Student: The target is a peptidoglycan-binding protein from Bradyrhizobium, with this sequence: MRERSTLGDRARSTILRPSAPIPLGNRNERRIAAVQRALTKYGYGQLQPTGTGGTDTQAAIVKFERSRKLPVTGQVSDRLVRELTAVIGHPVE

The binder is a nanobody, numbered sequentially, and it starts as: QVQLVESGGGLVQPGGRLRLSCAASGFAFSNMAYQWYRQSPGTERELVAAILDGISYIDYGDSVKGRFTISRDNAKTTVYLEMNSLKPEDTATYYCSASTVTKTYWGRGTQVTVSS

Here is the predicted structure of the unmutated complex.
């Protein structure tokens, strides 16, 4: 049974609720959201996993990069993901 | 459309100073980190200075610390590089860049030449 769209999502009864938020659109948005979750969990910021990076997400990335003595970019990159993975001990998800 | 336009370059004597400007348009100015890079022929592009508004983060390349100052004016959507005590080693094309968490946009560059 298909869920309703975002507008009017409360129109269906409480019989069945989506088990998870609607997935983010593309691979980049999912990757950014995963990075936002990891940075928040490990104390580098207080980020909602929106999949869109604003200045708060950039700042958290910079804080992590500085703590790891990495080139400071403020960007989600393969290097950032590798370094986060190394710190947290499991894939960034 | 994103545009970064550098200006203020030129020929200057050693010990002199210049102020570079980077006028930004086509995006929300306050949502970006900004950098100045430079490149001389035969070398890789190097970071000169960076500014990120969200944590008052400012950083400089080792060779320019104490001589260069990066700043931004959100009302004018402009990033500046104040360059003091210029040396021949500072001769390069200087590029402004703006970055999000996933993308970097580049200006076309402005030439700075420090020579007697």
């Amino acid at each position: 049974m298909r869920e309703r769209s975002t507008l009017g999502d409360r129109a269906r009864s409480t019989i069945l609720r989506p088990s998870a938020p609607i997935p983010l659109g593309n691979r980049n948005e999912r990757r950014i959201a995963a990075v936002q979750r990891a940075l928040t969990k490990y104390g580098y910021g207080q980020l909602q996993p929106t999949g869109t990076g604003g200045t708060d997400t950039q700042a958290a990335i910079v804080k992590f990069e500085r703590s790891r003595k990495l080139p400071v970019t403020g960007q989600v990159s393969d290097r950032l993901v590798r370094e986060l993975t190394a710190v947290i001990g499991h894939p960034v998800e | 459309q994103v545009q970064l336009v550098e200006s203020g370059g030129g020929l200057v004597q050693p010990g002199g100073r210049l102020r570079l400007s980077c006028a930004a348009s086509g995006f929300a100015f306050s949502n970006m980190a900004y950098q100045w890079y430079r490149q001389s022929p035969g070398t890789e592009r190097e970071l000169v200075a960076a500014i990120l508004d969200g944590i008052s983060y400012i950083d400089y390349g080792d060779s320019v610390k104490g001589r260069f100052t990066i700043s931004r004016d959100n009302a004018k959507t402009t990033v500046y590089l104040e360059m003091n005590s210029l040396k021949p080693e500072d001769t390069a094309t200087y590029y402004c860049s703006a970055s999000t968490v996933t993308k970097t946009y580049w200006g076309r560059g402005t030439q700075v030449t420090v020579s007697s």

Tutor: All structures and outcomes here come from computation, and none is measured in an experiment.

Student: What does A33->N do in the binder's CDR1?

Tutor: Computed binding goes down sharply. A33 only grazes target Q58, and with asparagine the model finds no reliable placement for the binder. A polar amide may be hard to accommodate here.

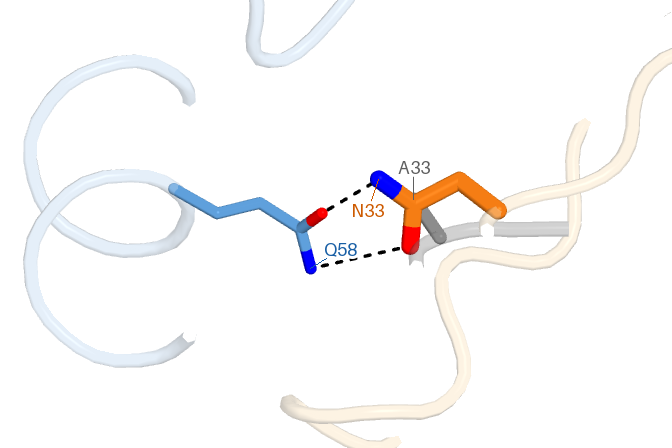
A33->N beside target Q58, with the old side chain gray, the new one orange and the target's residues blue. In every panel, a dashed line is a polar contact in that particular model; the text follows the consensus of the predictions, so the two can differ.

Student: And A33->V?

Tutor: The prediction is about level. Valine rests against target Q58 more fully than alanine, and binder S99 gains contact with target Q75, but neither brings a clear benefit. The starting design remains the parent sequence.

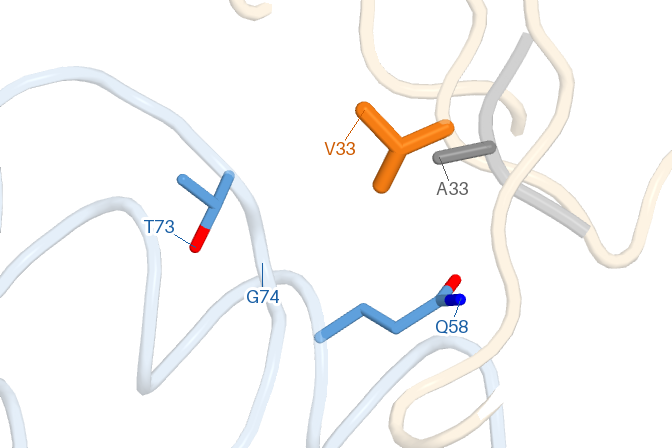
A33->V with target Q58, T73 and G74.

Student: What about A33->F + V101->I, in CDR1 and CDR3?

Tutor: This mutant comes out far ahead in the prediction and becomes the parent sequence. F33 reaches the target loop at V72, T73 and G74, and binder Q35 gains a hydrogen bond to the backbone of V72. I101 keeps valine's contacts with target G53, T57, Q58, I61 and V76, including a backbone hydrogen bond with V76, and adds target I32. Both larger side chains may fill space better, but their contributions cannot be separated.

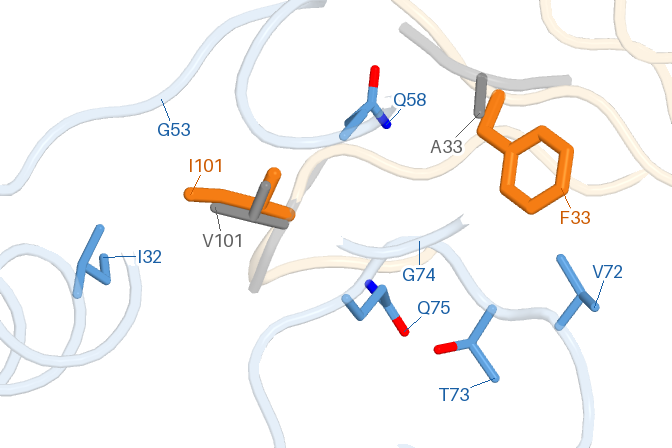
A33->F + V101->I with target I32, G53, Q58 and V72 through Q75.

Student: How does L52->F fare in CDR2?

Tutor: It is more likely to bind, by the model, and is carried forward. Leucine meets target Q58 and A59, while phenylalanine also covers T55 and V62 on that helix. Binder I55 gains contact with target V62 and K63. The broad ring probably suits the helix surface.

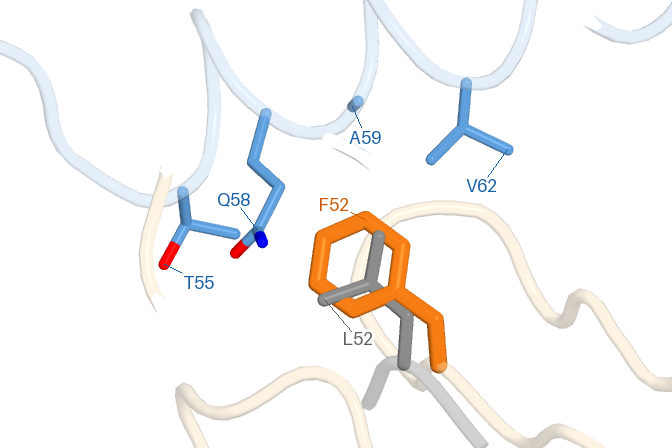
L52->F with target T55, Q58, A59 and V62.

Student: What happens with I101->R?

Tutor: The mutant falls far behind in the prediction. Isoleucine sits among target I32, I61 and V76, whereas arginine leaves the binder without a dependable pose. A long, charged side chain is probably costly in that nonpolar pocket.

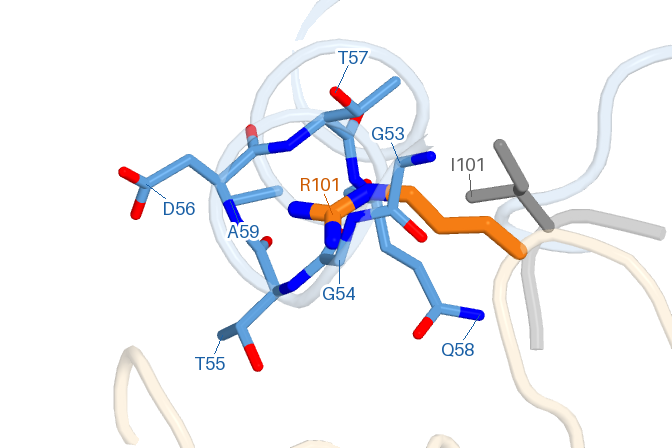
I101->R laid onto the parent sequence's pose, with target G53 through A59.

Student: And D53->S in CDR2?

Tutor: Computed binding is essentially unchanged. Neither aspartate nor serine makes lasting contact with the target, which may be why the charge matters little. The parent sequence keeps D53.

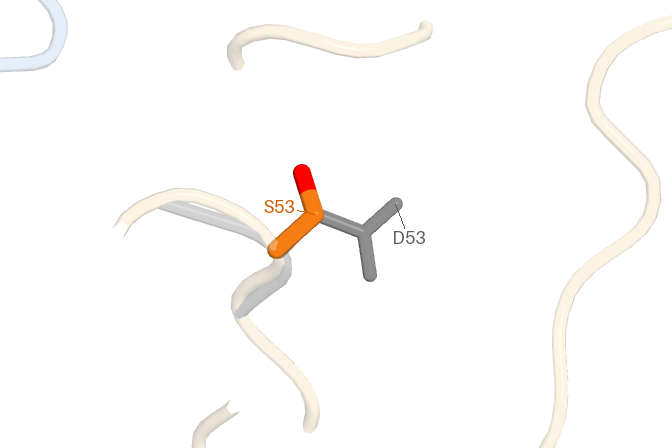
D53->S, with no target residue near enough to be drawn.

Student: What does G54->E + S99->D do, across CDR2 and CDR3?

Tutor: By the model, it is much less likely to bind. In the parent sequence, G54 brushes target T55, while S99 has a backbone hydrogen bond to target Q58 and touches target Q75. The mutant cannot be placed with confidence. Either new carboxylate might be costly to bury, but neither can be singled out.

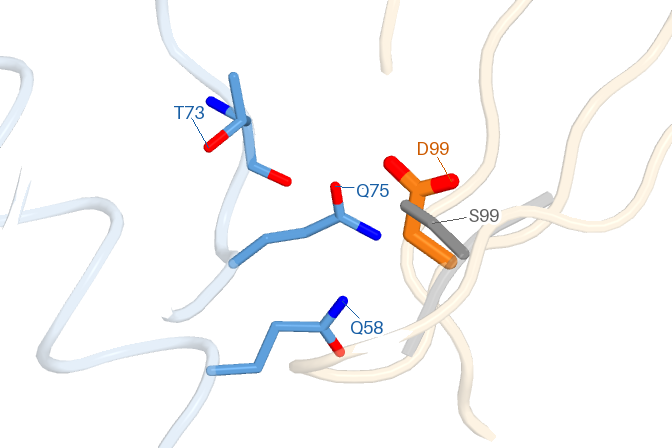
The S99->D replacement with target Q58, T73 and Q75.

Student: What about G54->P?

Tutor: Computed binding goes up, and P54 joins the parent sequence. Proline's ring lies against target T55, which glycine hardly reaches. It may also help by stiffening CDR2 in a suitable shape.

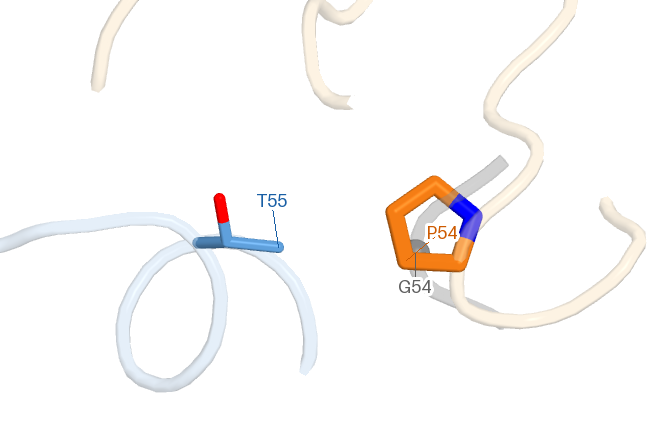
G54->P beside target T55.

Student: How does F52->M compare?

Tutor: It comes out behind in the prediction, so F52 stays. The ring in this parent sequence covers target Q58, A59 and V62. Methionine keeps Q58 and A59 and touches target T55, but loses V62. Binder T100 gains a backbone hydrogen bond to Q58, apparently too little to make up for a flat, rigid ring.

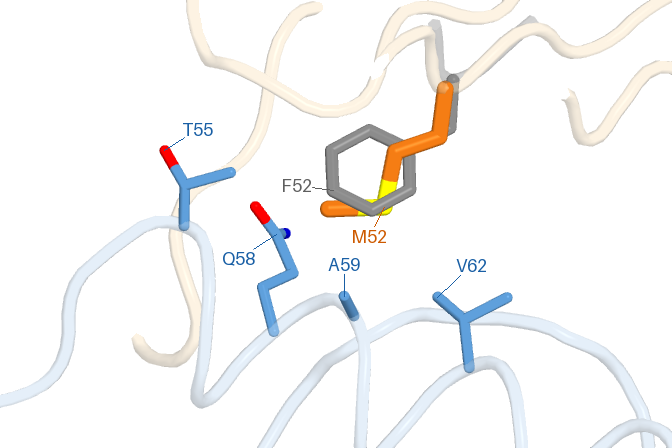
F52->M with target T55, Q58, A59 and V62.

Student: What is the result of I101->A?

Tutor: Computed binding goes down. Alanine retains target G53 and Q58 and the backbone bond with V76, but no longer nestles against I32, T57, I61 or V76. Binder T102 now touches target I32, and binder T100 bonds to target Q58, yet the pocket is probably left underfilled.

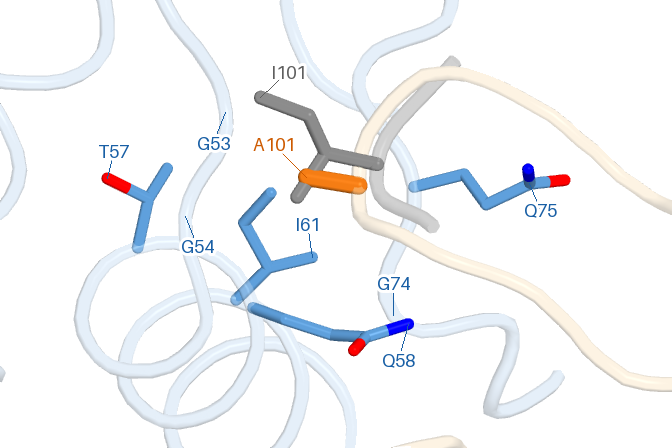
I101->A with target G53, T57, Q58 and I61 among the residues shown.

Student: And I101->V + K103->R, both in CDR3?

Tutor: The prediction is roughly a tie, and the parent sequence stands. Valine gives up target I32 but keeps the rest of the pocket. R103 makes the same backbone hydrogen bond to target Q75 as lysine. Both replacements seem conservative enough to preserve the fit.

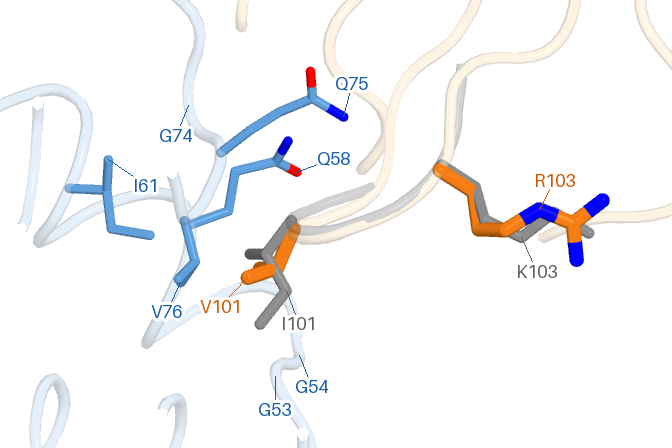
I101->V + K103->R with target residues including Q58, I61, Q75 and V76.

Student: What does I101->Y do?

Tutor: The model makes it less likely to bind. Tyrosine keeps the backbone bond with target V76 and adds a hydrogen bond to the backbone of target G53, while binder T100 bonds to target Q58. However, the nonpolar contacts with target I61 and V76 disappear, suggesting that the ring fits the pocket less well than a branched chain.

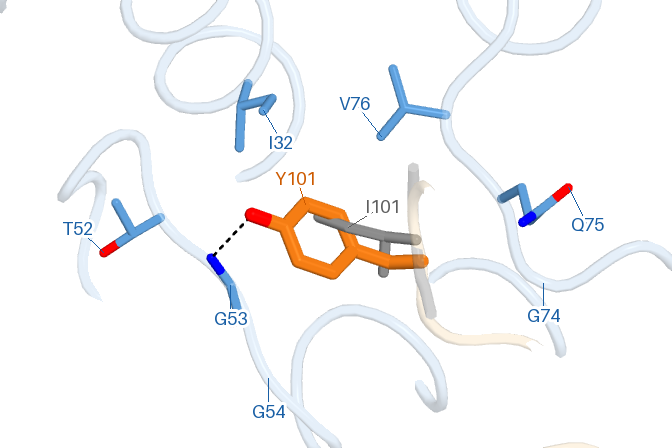
I101->Y with target residues including I32, G53 and V76.

Student: And its neighbor, T102->F?

Tutor: That mutant lands behind in the prediction. Threonine lightly touches target N28, I32 and Q75, and phenylalanine settles against I32. These contacts do not explain the decline.

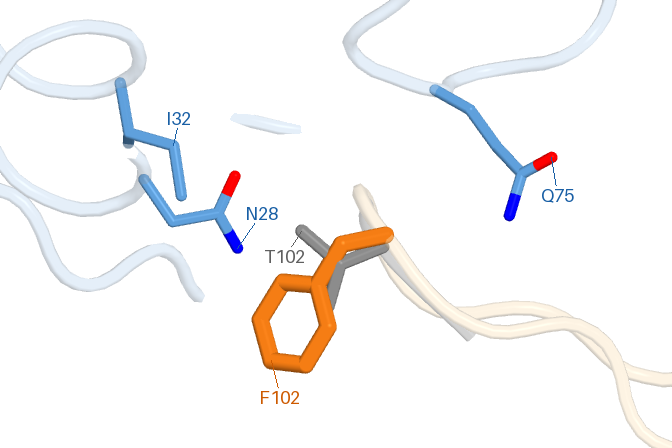
T102->F with target N28, I32 and Q75.

Student: What about K103->N?

Tutor: Computed binding holds steady, and K103 is retained. Asparagine preserves the hydrogen bond to target Q75. That bond uses the binder's backbone, which probably explains the tolerance for different side chains.

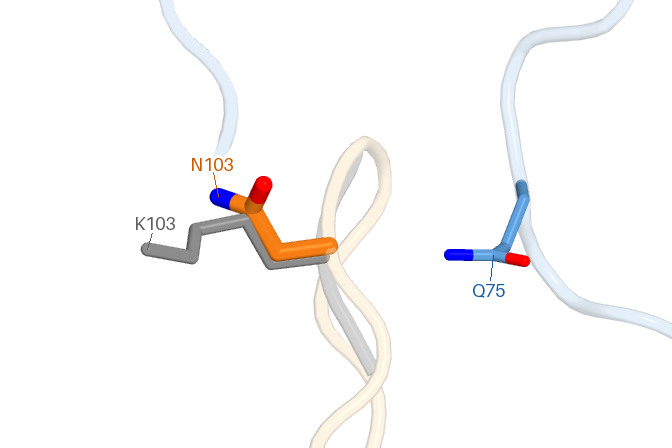
K103->N beside target Q75.

Student: How does I101->V + T102->P fare?

Tutor: It comes out far behind in the prediction. P102 presses against target I32, but residue 101 loses target T57, I61 and V76, and its backbone bond moves from V76 to target G53. Binder K103 and T104 both lose their hydrogen bonds to target Q75, although binder S99 gains one to target Q58. Since valine is tolerated alongside R103, the likelier cause is proline bending CDR3 out of alignment, but no mutant tests it alone.

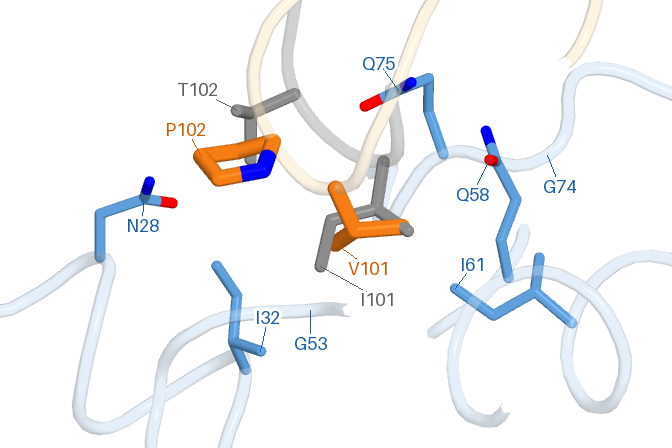
I101->V + T102->P with target residues including I32, G53, Q58 and Q75.

Student: What happens with S99->H?

Tutor: It is about as likely to bind, by the model, so S99 stays. Histidine keeps the backbone hydrogen bond to target Q58, which may be what matters here. Binder F33 adds contacts with target Q58 and V62, without a clear gain.

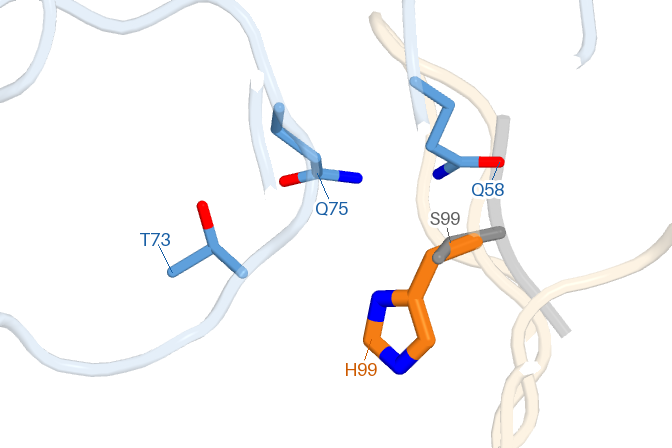
S99->H with target Q58, T73 and Q75.

Student: And Y57->R in CDR2?

Tutor: Computed binding drops steeply. Tyrosine lies across target V62, R66 and V72. Arginine keeps only R66, bringing positive charges close together, and binder I55 loses target K63. Repulsion and lost nonpolar contact probably both contribute.

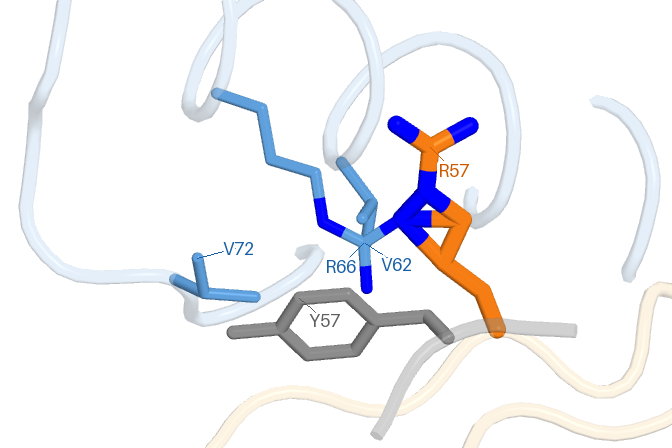
Y57->R with target V62, R66 and V72.

Student: What does I101->W do?

Tutor: It trails the parent sequence in the prediction. Tryptophan keeps target I32, G53 and Q58, spreads toward target T52 and G54 and bonds to the backbone of G53. It loses target T57, I61 and V76, including the backbone bond with V76. Binder T100 gains a bond to target Q58, while binder F33 loses target G74. The ring seems too large for the pocket.

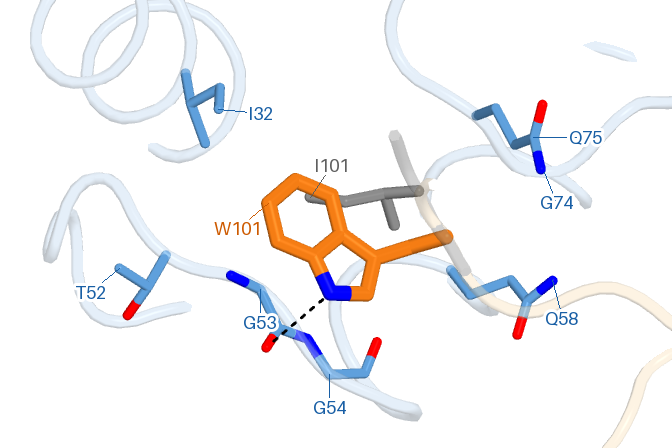
I101->W with target residues including I32, T52, G53, G54 and Q58.

Student: And F33->L?

Tutor: The prediction hardly moves, and F33 remains. Leucine touches only T73 of the target loop, where phenylalanine also meets V72 and G74. Covering that whole stretch appears not to be essential.

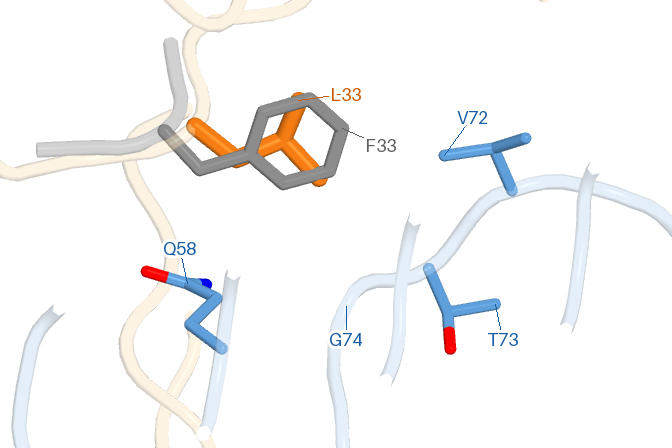
F33->L with target Q58, V72, T73 and G74.

Student: Which design is best overall?

Tutor: The one carrying A33->F + L52->F + G54->P + V101->I. It comes out far ahead of the start in the prediction, with a confidently modelled interface. Its sequence is: QVQLVESGGGLVQPGGRLRLSCAASGFAFSNMFYQWYRQSPGTERELVAAIFDPISYIDYGDSVKGRFTISRDNAKTTVYLEMNSLKPEDTATYYCSASTITKTYWGRGTQVTVSS

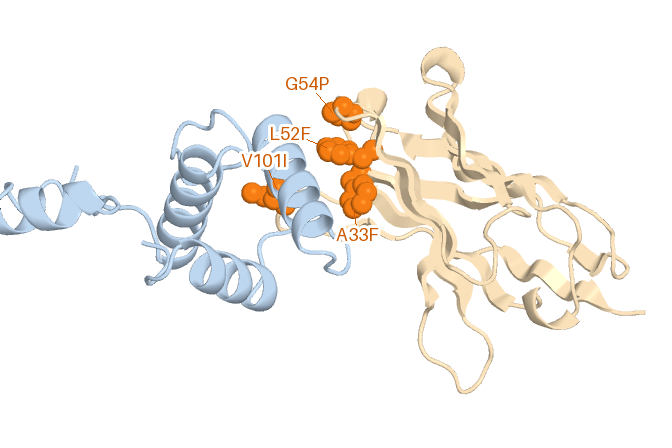
The whole final complex, with the target pale blue, the binder pale orange and the side chains that differ from the start as orange spheres.

Student: So what does this target want from a binder?

Tutor: The predictions favor a branched, nonpolar side chain at binder position 101, isoleucine or apparently valine, that reaches target I61 and V76. Alanine seems too small there, and tyrosine and tryptophan too bulky. They also favor a CDR3 shape that preserves the hydrogen bonds to target Q58, Q75 and V76. These mostly use the binder's backbone, leaving some freedom at positions 99 and 103.

Along the target helix, the model prefers binder F52 over leucine or methionine, binder P54 against target T55, and binder Y57 against target V62 and R66, with binder I55 alongside. At binder position 33, phenylalanine and leucine serve about equally by the target loop.

The predictions argue against arginine at binder positions 57 and 101, asparagine at 33, phenylalanine and probably proline at 102, and acidic residues at 54 and 99 together.